Q: What chemical problem does this site pose?

A: The target, a gamma-glutamylcyclotransferase AIG2-like domain-containing protein from Galdieria, offers a mostly helical surface where greasy side chains lie among hydroxyl groups and charges of both signs. A binder has to cover the former without stranding the latter. All structures and outcomes here are computed, with no measured affinity behind them.

Q: These are the sequences.

Target: MFVFVYGTLRNACKKYRKFLDFQVPDVLDKYAVDRGLATLSGYHMWDLGSYPGIFPVAPKEENVVTGELFSFEADVSDLLLSTLDDYEGCHPSVALPHEYERVTEIVFSSEEQEYVNSWIYRLTTPPPSTYPVIVSGDYSIFLSSKYQLRT

Starting minibinder, 90 residues: MSEDEEDGGESGRTRRRLRRKYLRLAQRHADNIEFYAELLKSDLSEETRERARKKMKREIEWFEVTIRLAKKYGANVDDFEELLEEAKSQ

This is the structural model for those sequences.
């Protein structure tokens, strides 16, 4: 099973977690395998302040989100996904409406050069137009610019 | 796969590495469970108490899964299974 992460859960974004006023779970480090860079087509990314969000847009081929794939065994999948749902605020025990929803999408693995069916977390609605678009579709690039930790 | 269980090659090295990993994670969960159990004995606000109970419950859930993973890769987990049963009875 796979999950595609594009925000605070990315390994590439770990060094910026010290600037957050909330904890990011480490369950992917403990119980999943990093499958490297991946891309999700047909989505835009927005800066929501301390974390990003994505939502479907057209045309699909021109709108790409960069992230990371993680694989995990079936015997940990229920608890792993439940733990991530808690972090994303979309656990079934949380009152509606949820900011994020967990859905499946076809994701392109850069390392394997193949498409895989993966879990993702996406916004339930597009954000208001006052939120900035992250044009690169790459949250690690956005954070590197925001915090000027490059060089 | 049972044919790789005693193998000293790549499959055997991977099996031993995963065994050690899950034993370390199991010990970490056991330590965290003890921490929350002691924290819950102290004078806490209801909000802090409820948050500690939720965190302890999640640690117990991961402890149980991690014990099964360690056992799957050939670890002796008898001591952890005793700790798990004690934690679940609280």

How do they meet?

A: The binder's helix 1 lies against target K30 and Y31. Its helix 2 crosses target V27, Y31, V76, L79 and L80, with polar contacts on either side.

Q: The first round makes two swaps in helix 2, V65L and Y73R. What happens?

A: Binder V65 rests on target L79, and binder Y73 hydrogen-bonds to target E73. The pair comes out ahead in the prediction and becomes the current lead. L65 still touches L79, while R73 finds no lasting partner. Leucine may fill the space better, but neither swap can be credited alone.

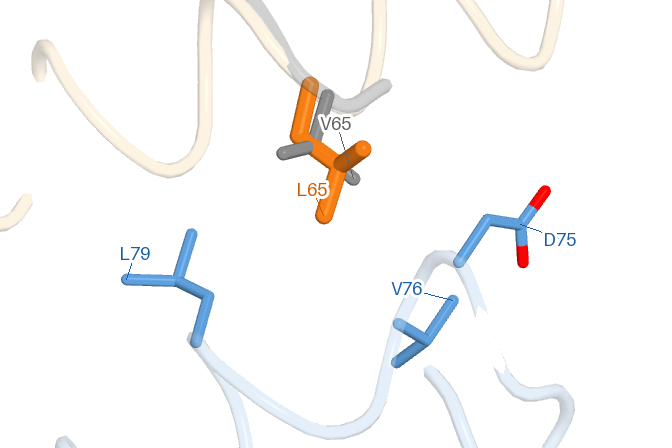
V65L near target D75, V76 and L79, with the old side chain gray, the new one orange and target residues blue. Each close-up shows one of several predicted models, with close polar atoms joined by dashes; a bond that most other predictions lack is treated as absent in the text.

Q: What about L65Y?

A: The lead's L65 lies against target L79. With tyrosine, the design is expected to be a much weaker binder. It has no reliable docked arrangement, perhaps because a rigid ring is too bulky where valine and leucine fit.

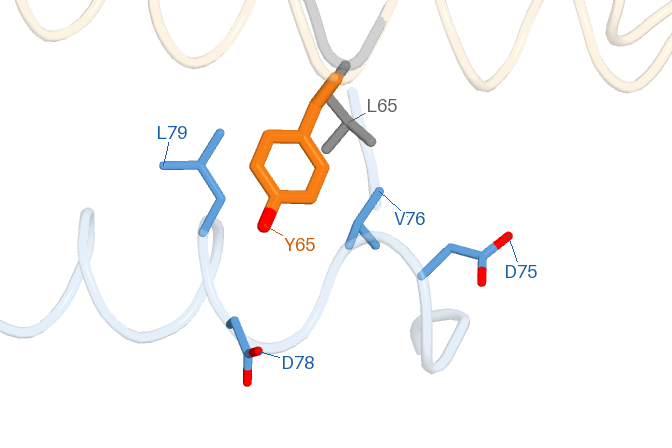
L65Y beside target D75, V76, D78 and L79.

Q: And R58M with E61P?

A: Both helix 2 residues touch target L79. R58 also lies along S82 and T83, hydrogen-bonds to S82 and forms a salt bridge with D86. The variant falls far behind in the prediction. M58 holds no consistent contact, P61 stays on L79, and although L65 gains target D75 and V76, binder W62 loses V76, L80 and its hydrogen bond to T83. Methionine cannot replace arginine's polar bonds, and proline may distort the helix.

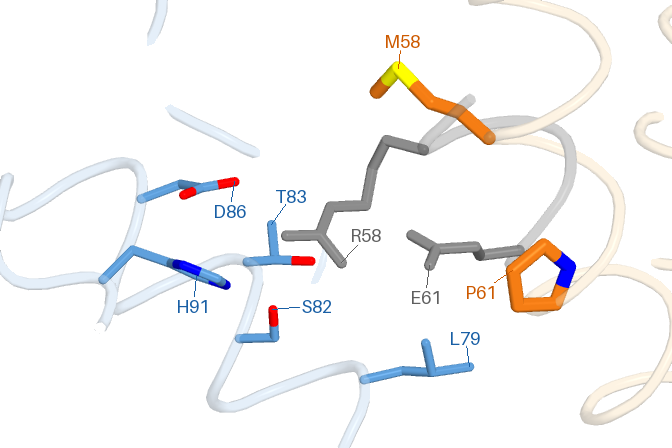
R58M and E61P with target L79, S82, T83, D86 and H91.

Q: How do R58L and E61D fare?

A: These replace the same arginine bridging to target D86 and the glutamate on L79. Together they are predicted to be damaging. L58 only grazes L79, and D61 keeps that contact. Binder K21 gains a hydrogen bond to the target D29 backbone, but W62 loses its bond to T83. The missing arginine is a plausible cause, though the shorter acid could contribute.

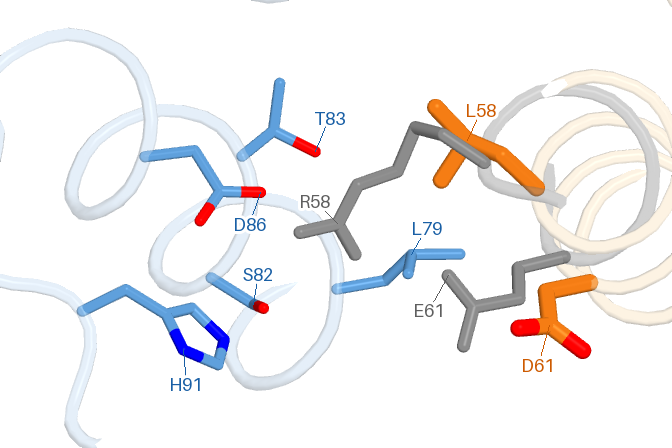
R58L and E61D with target L79, S82, T83, D86 and H91.

Q: What do Y22E and R58Q do?

A: Y22, in helix 1, leans on target Y31, while R58 bonds to S82 and D86. This design is expected to be a far weaker binder. E22 has no stable contact, and Q58 just brushes D86. Binder K21 again reaches the D29 backbone, but W62 loses its T83 bond and L69 leaves Y31. Giving up both an aromatic contact and a salt bridge probably loosens both helices.

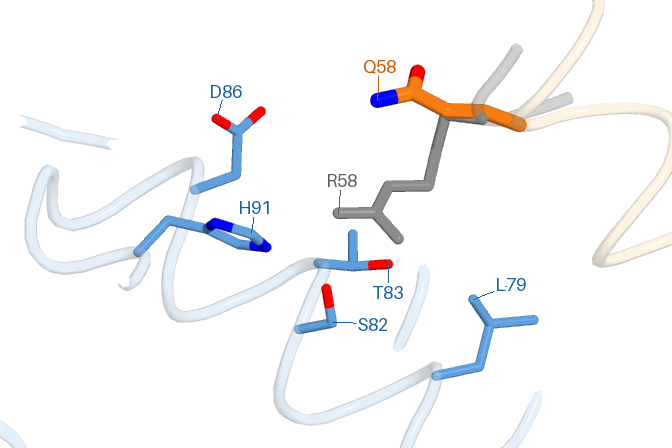
R58Q with target L79, S82, T83, D86 and H91.

Q: Suppose the swaps are E61R and T66I?

A: Binder E61 sits on target L79, and T66, also in helix 2, hydrogen-bonds to Y31. The prediction puts the pair far behind, with no convincing binding mode. Isoleucine lacks threonine's hydroxyl and arginine reverses a charge, so either could be responsible.

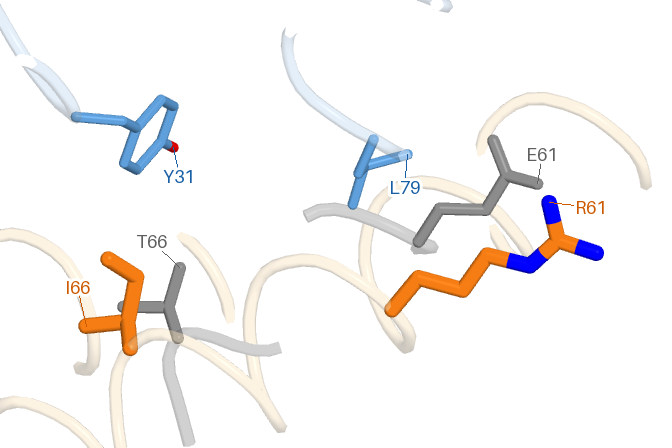
E61R and T66I near target Y31 and L79.

Q: How about R58F and L65F?

A: Both original residues contact target L79, with R58 extending to S82, T83 and D86. The phenylalanines are predicted to be severely damaging, and the binder's placement becomes uncertain. F58 cannot pair with an acid, and F65 may crowd the interface, as suspected for tyrosine.

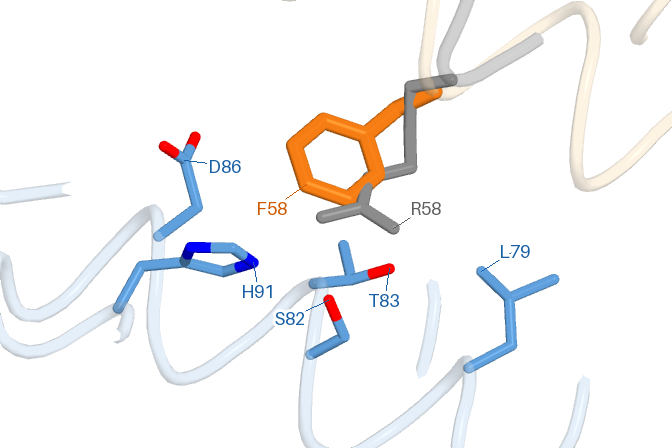
R58F with target L79, S82, T83, D86 and H91.

Q: What follows from L25K and T66V?

A: Helix 1's L25 nestles against target K30 and Y31, and T66 bonds to Y31. The design comes out well behind in the prediction. No dependable complex emerges. Lysine would bring a positive charge near K30, while valine keeps threonine's shape without its hydroxyl, and both might hurt.

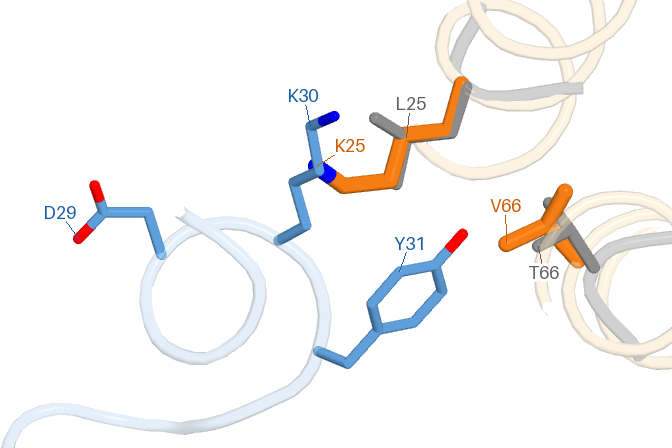
An overlay showing L25K and T66V with target D29, K30 and Y31.

Q: And R58S with L65Y?

A: The lead's R58 bonds to target S82 and D86, and L65 covers L79. A much weaker binder is expected, without a trustworthy orientation on the target. Serine is probably too short to reach D86, but L65Y does similar harm alone, so this says little about S58.

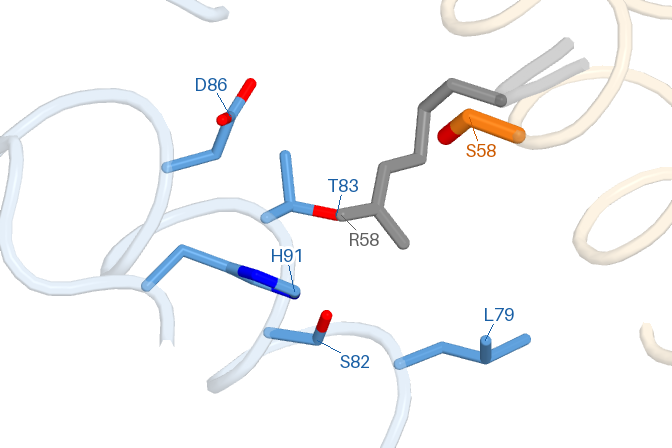
R58S with target L79, S82, T83, D86 and H91.

Q: Where do K55Y and E61K lead?

A: K55, in helix 2, skims the target's loop residue Q23, and E61 touches L79. The combination is predicted to be highly damaging. Y55 makes no persistent contact. K61 remains on L79, but binder R58 loses L79 and a hydrogen bond to S82. Possibly E61 helps position R58, a helical turn away, whereas lysine repels it.

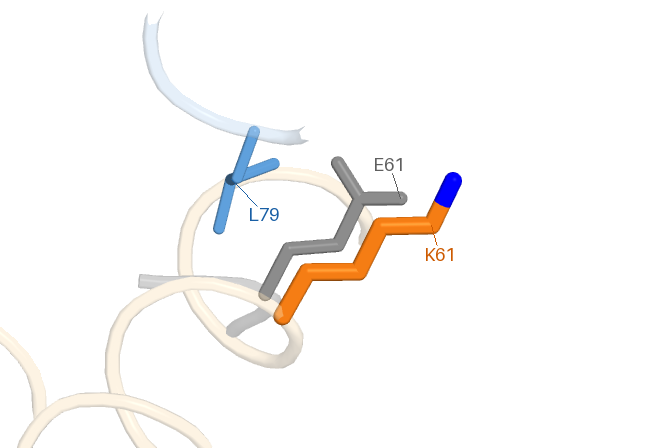
E61K beside target L79.

Q: What does K72R change?

A: K72, in helix 2, forms a salt bridge with target D75. The swap is predicted to be tolerated, with no clear gain, so the lead keeps lysine. R72 makes the same bridge, suggesting that either positive group serves.

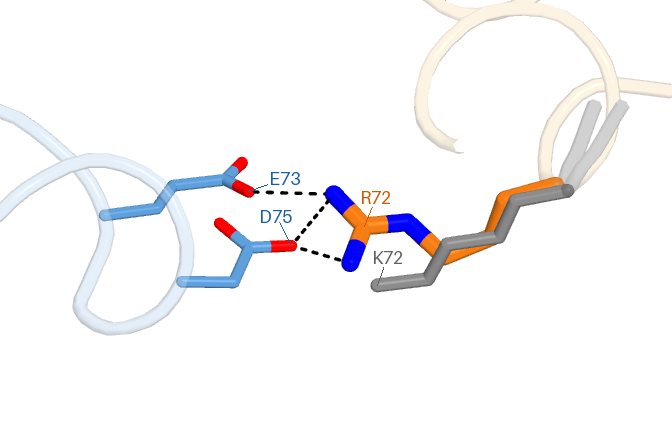
K72R with target E73 and D75.

Q: What happens with L69N?

A: L69, in helix 2, fits against target Y31 and V76. Asparagine comes out far behind in the prediction. The binder has no well-defined seat, presumably because a small polar amide covers this greasy patch poorly.

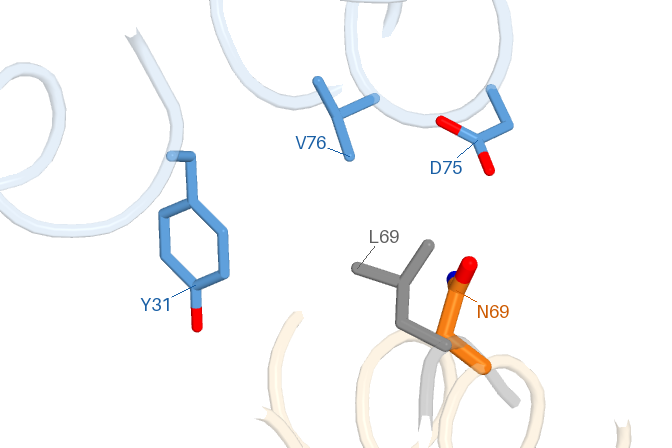
L69N with target Y31, D75 and V76.

Q: How does E47L with W62F compare?

A: Both are in helix 2. E47 has no regular target contact, whereas W62 spans V27, Y31, V76, L79 and L80 and hydrogen-bonds to T83. The variant is expected to be a weaker binder. L47 stays clear of the target, and F62 retains only V27, Y31 and L79, although L65 picks up Y31 and V76 and K21 bonds to the D29 backbone. The smaller ring, lacking tryptophan's NH, is the likelier cause, but it is not isolated.

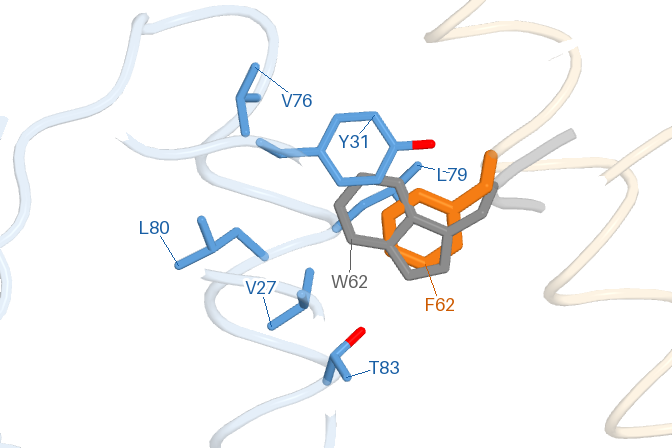
W62F with target V27, Y31, V76, L79, L80 and T83.

Q: And L69R?

A: Again the starting point is leucine on target Y31 and V76. Arginine is predicted to be very damaging. R69 forms salt bridges with target E73 and D75, and L65 gains V76, but binder K21, Y22 and W62 lose their packing against K30, Y31 and V76, respectively. The new charge pairs apparently cannot repay the lost nonpolar contact.

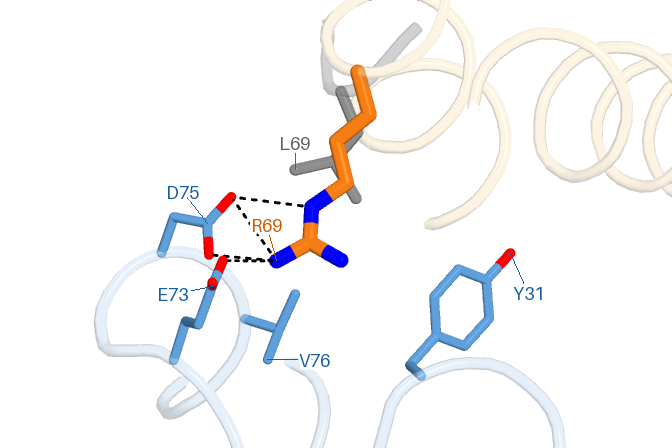
L69R with target Y31, E73, D75 and V76.

Q: What about H29V and L69W?

A: H29, in helix 1, hydrogen-bonds to target Y31, which L69 touches along with V76. The pair comes out about level in the prediction, and the lead is unchanged. However, the binder docks differently: V29 lightly touches target Y131, while W69 lies on P97, H98 and E99 and bonds to the P97 backbone. The tie therefore does not show that these swaps suit the original site.

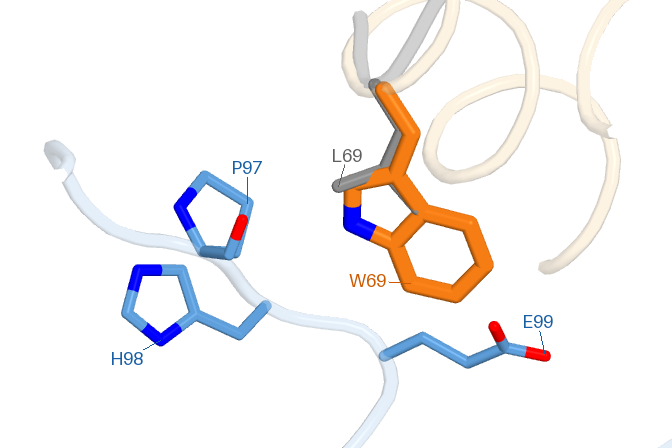
An overlay showing L69W with target P97, H98 and E99.

Q: How do K55L and L69F do?

A: Binder K55 makes glancing contact with target Q23, and L69 sits on Y31 and V76. The result is expected to be a much weaker binder. L55 has no enduring contact, and F69 rests on D75 and V76 instead of Y31. Shape may matter at 69 as well as greasiness, though K55L could share the blame.

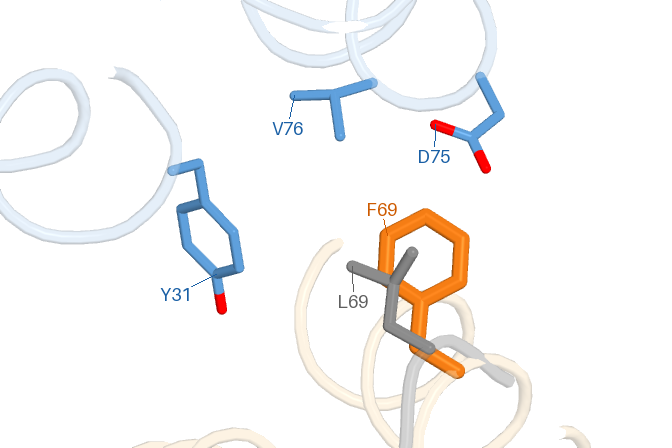
L69F with target Y31, D75 and V76.

Q: What does R28E do?

A: R28, in helix 1, only just touches target K30, another positive residue. The swap is predicted to be advantageous and joins the current lead. E28 forms a salt bridge with K30, so the gain probably comes from turning repulsion into attraction.

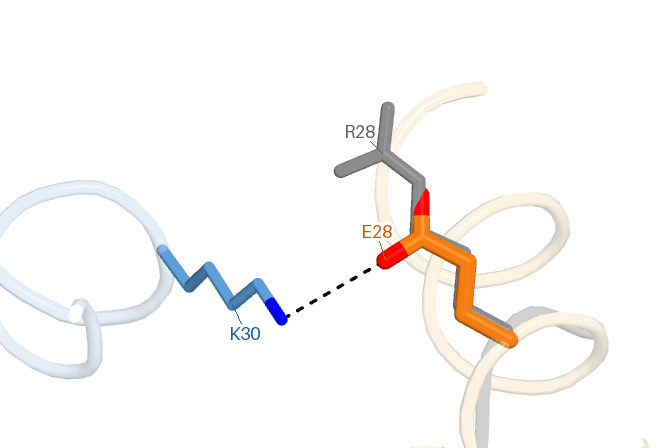
R28E beside target K30.

Q: Which design is best overall?

A: The one carrying V65L, Y73R and R28E, which comes out far ahead of the start in the prediction and has a confidently modelled interface.

Its sequence: MSEDEEDGGESGRTRRRLRRKYLRLAQEHADNIEFYAELLKSDLSEETRERARKKMKREIEWFELTIRLAKKRGANVDDFEELLEEAKSQ

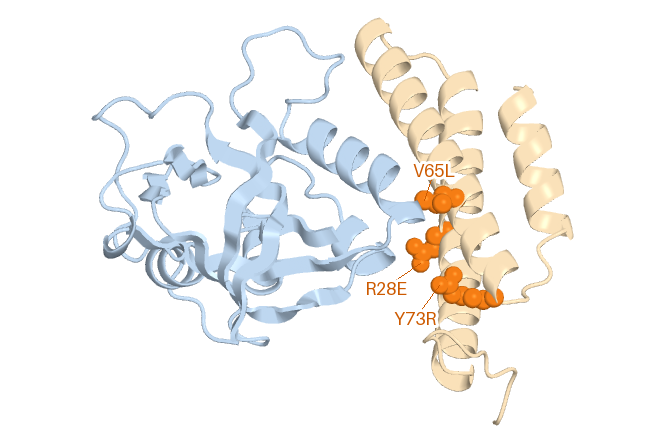
The final complex, with the target pale blue, the binder pale orange and side chains that differ from the start as orange spheres.

Q: What does this target want from a binder?

A: The predictions favor a closely fitted nonpolar center. Binder W62 spans the greasy patch and bonds to target T83, leucine at 65 covers L79, and leucine at 69 meets Y31 and V76. Binder Y22 and L25 also lie on target Y31, while H29 and T66 hydrogen-bond to it, though these are only changed alongside other swaps.

At the edges, they favor complementary charges: glutamate at 28 for target K30, lysine or arginine at 72 for D75, and arginine at 58 for D86 and the nearby hydroxyls. The case for R58, and for keeping E61, rests on paired swaps.

They disfavor rings at 65, asparagine or arginine at 69, a positive charge facing K30 and, less certainly, a smaller ring at 62. Above all, they favor adding salt bridges only where the central packing survives.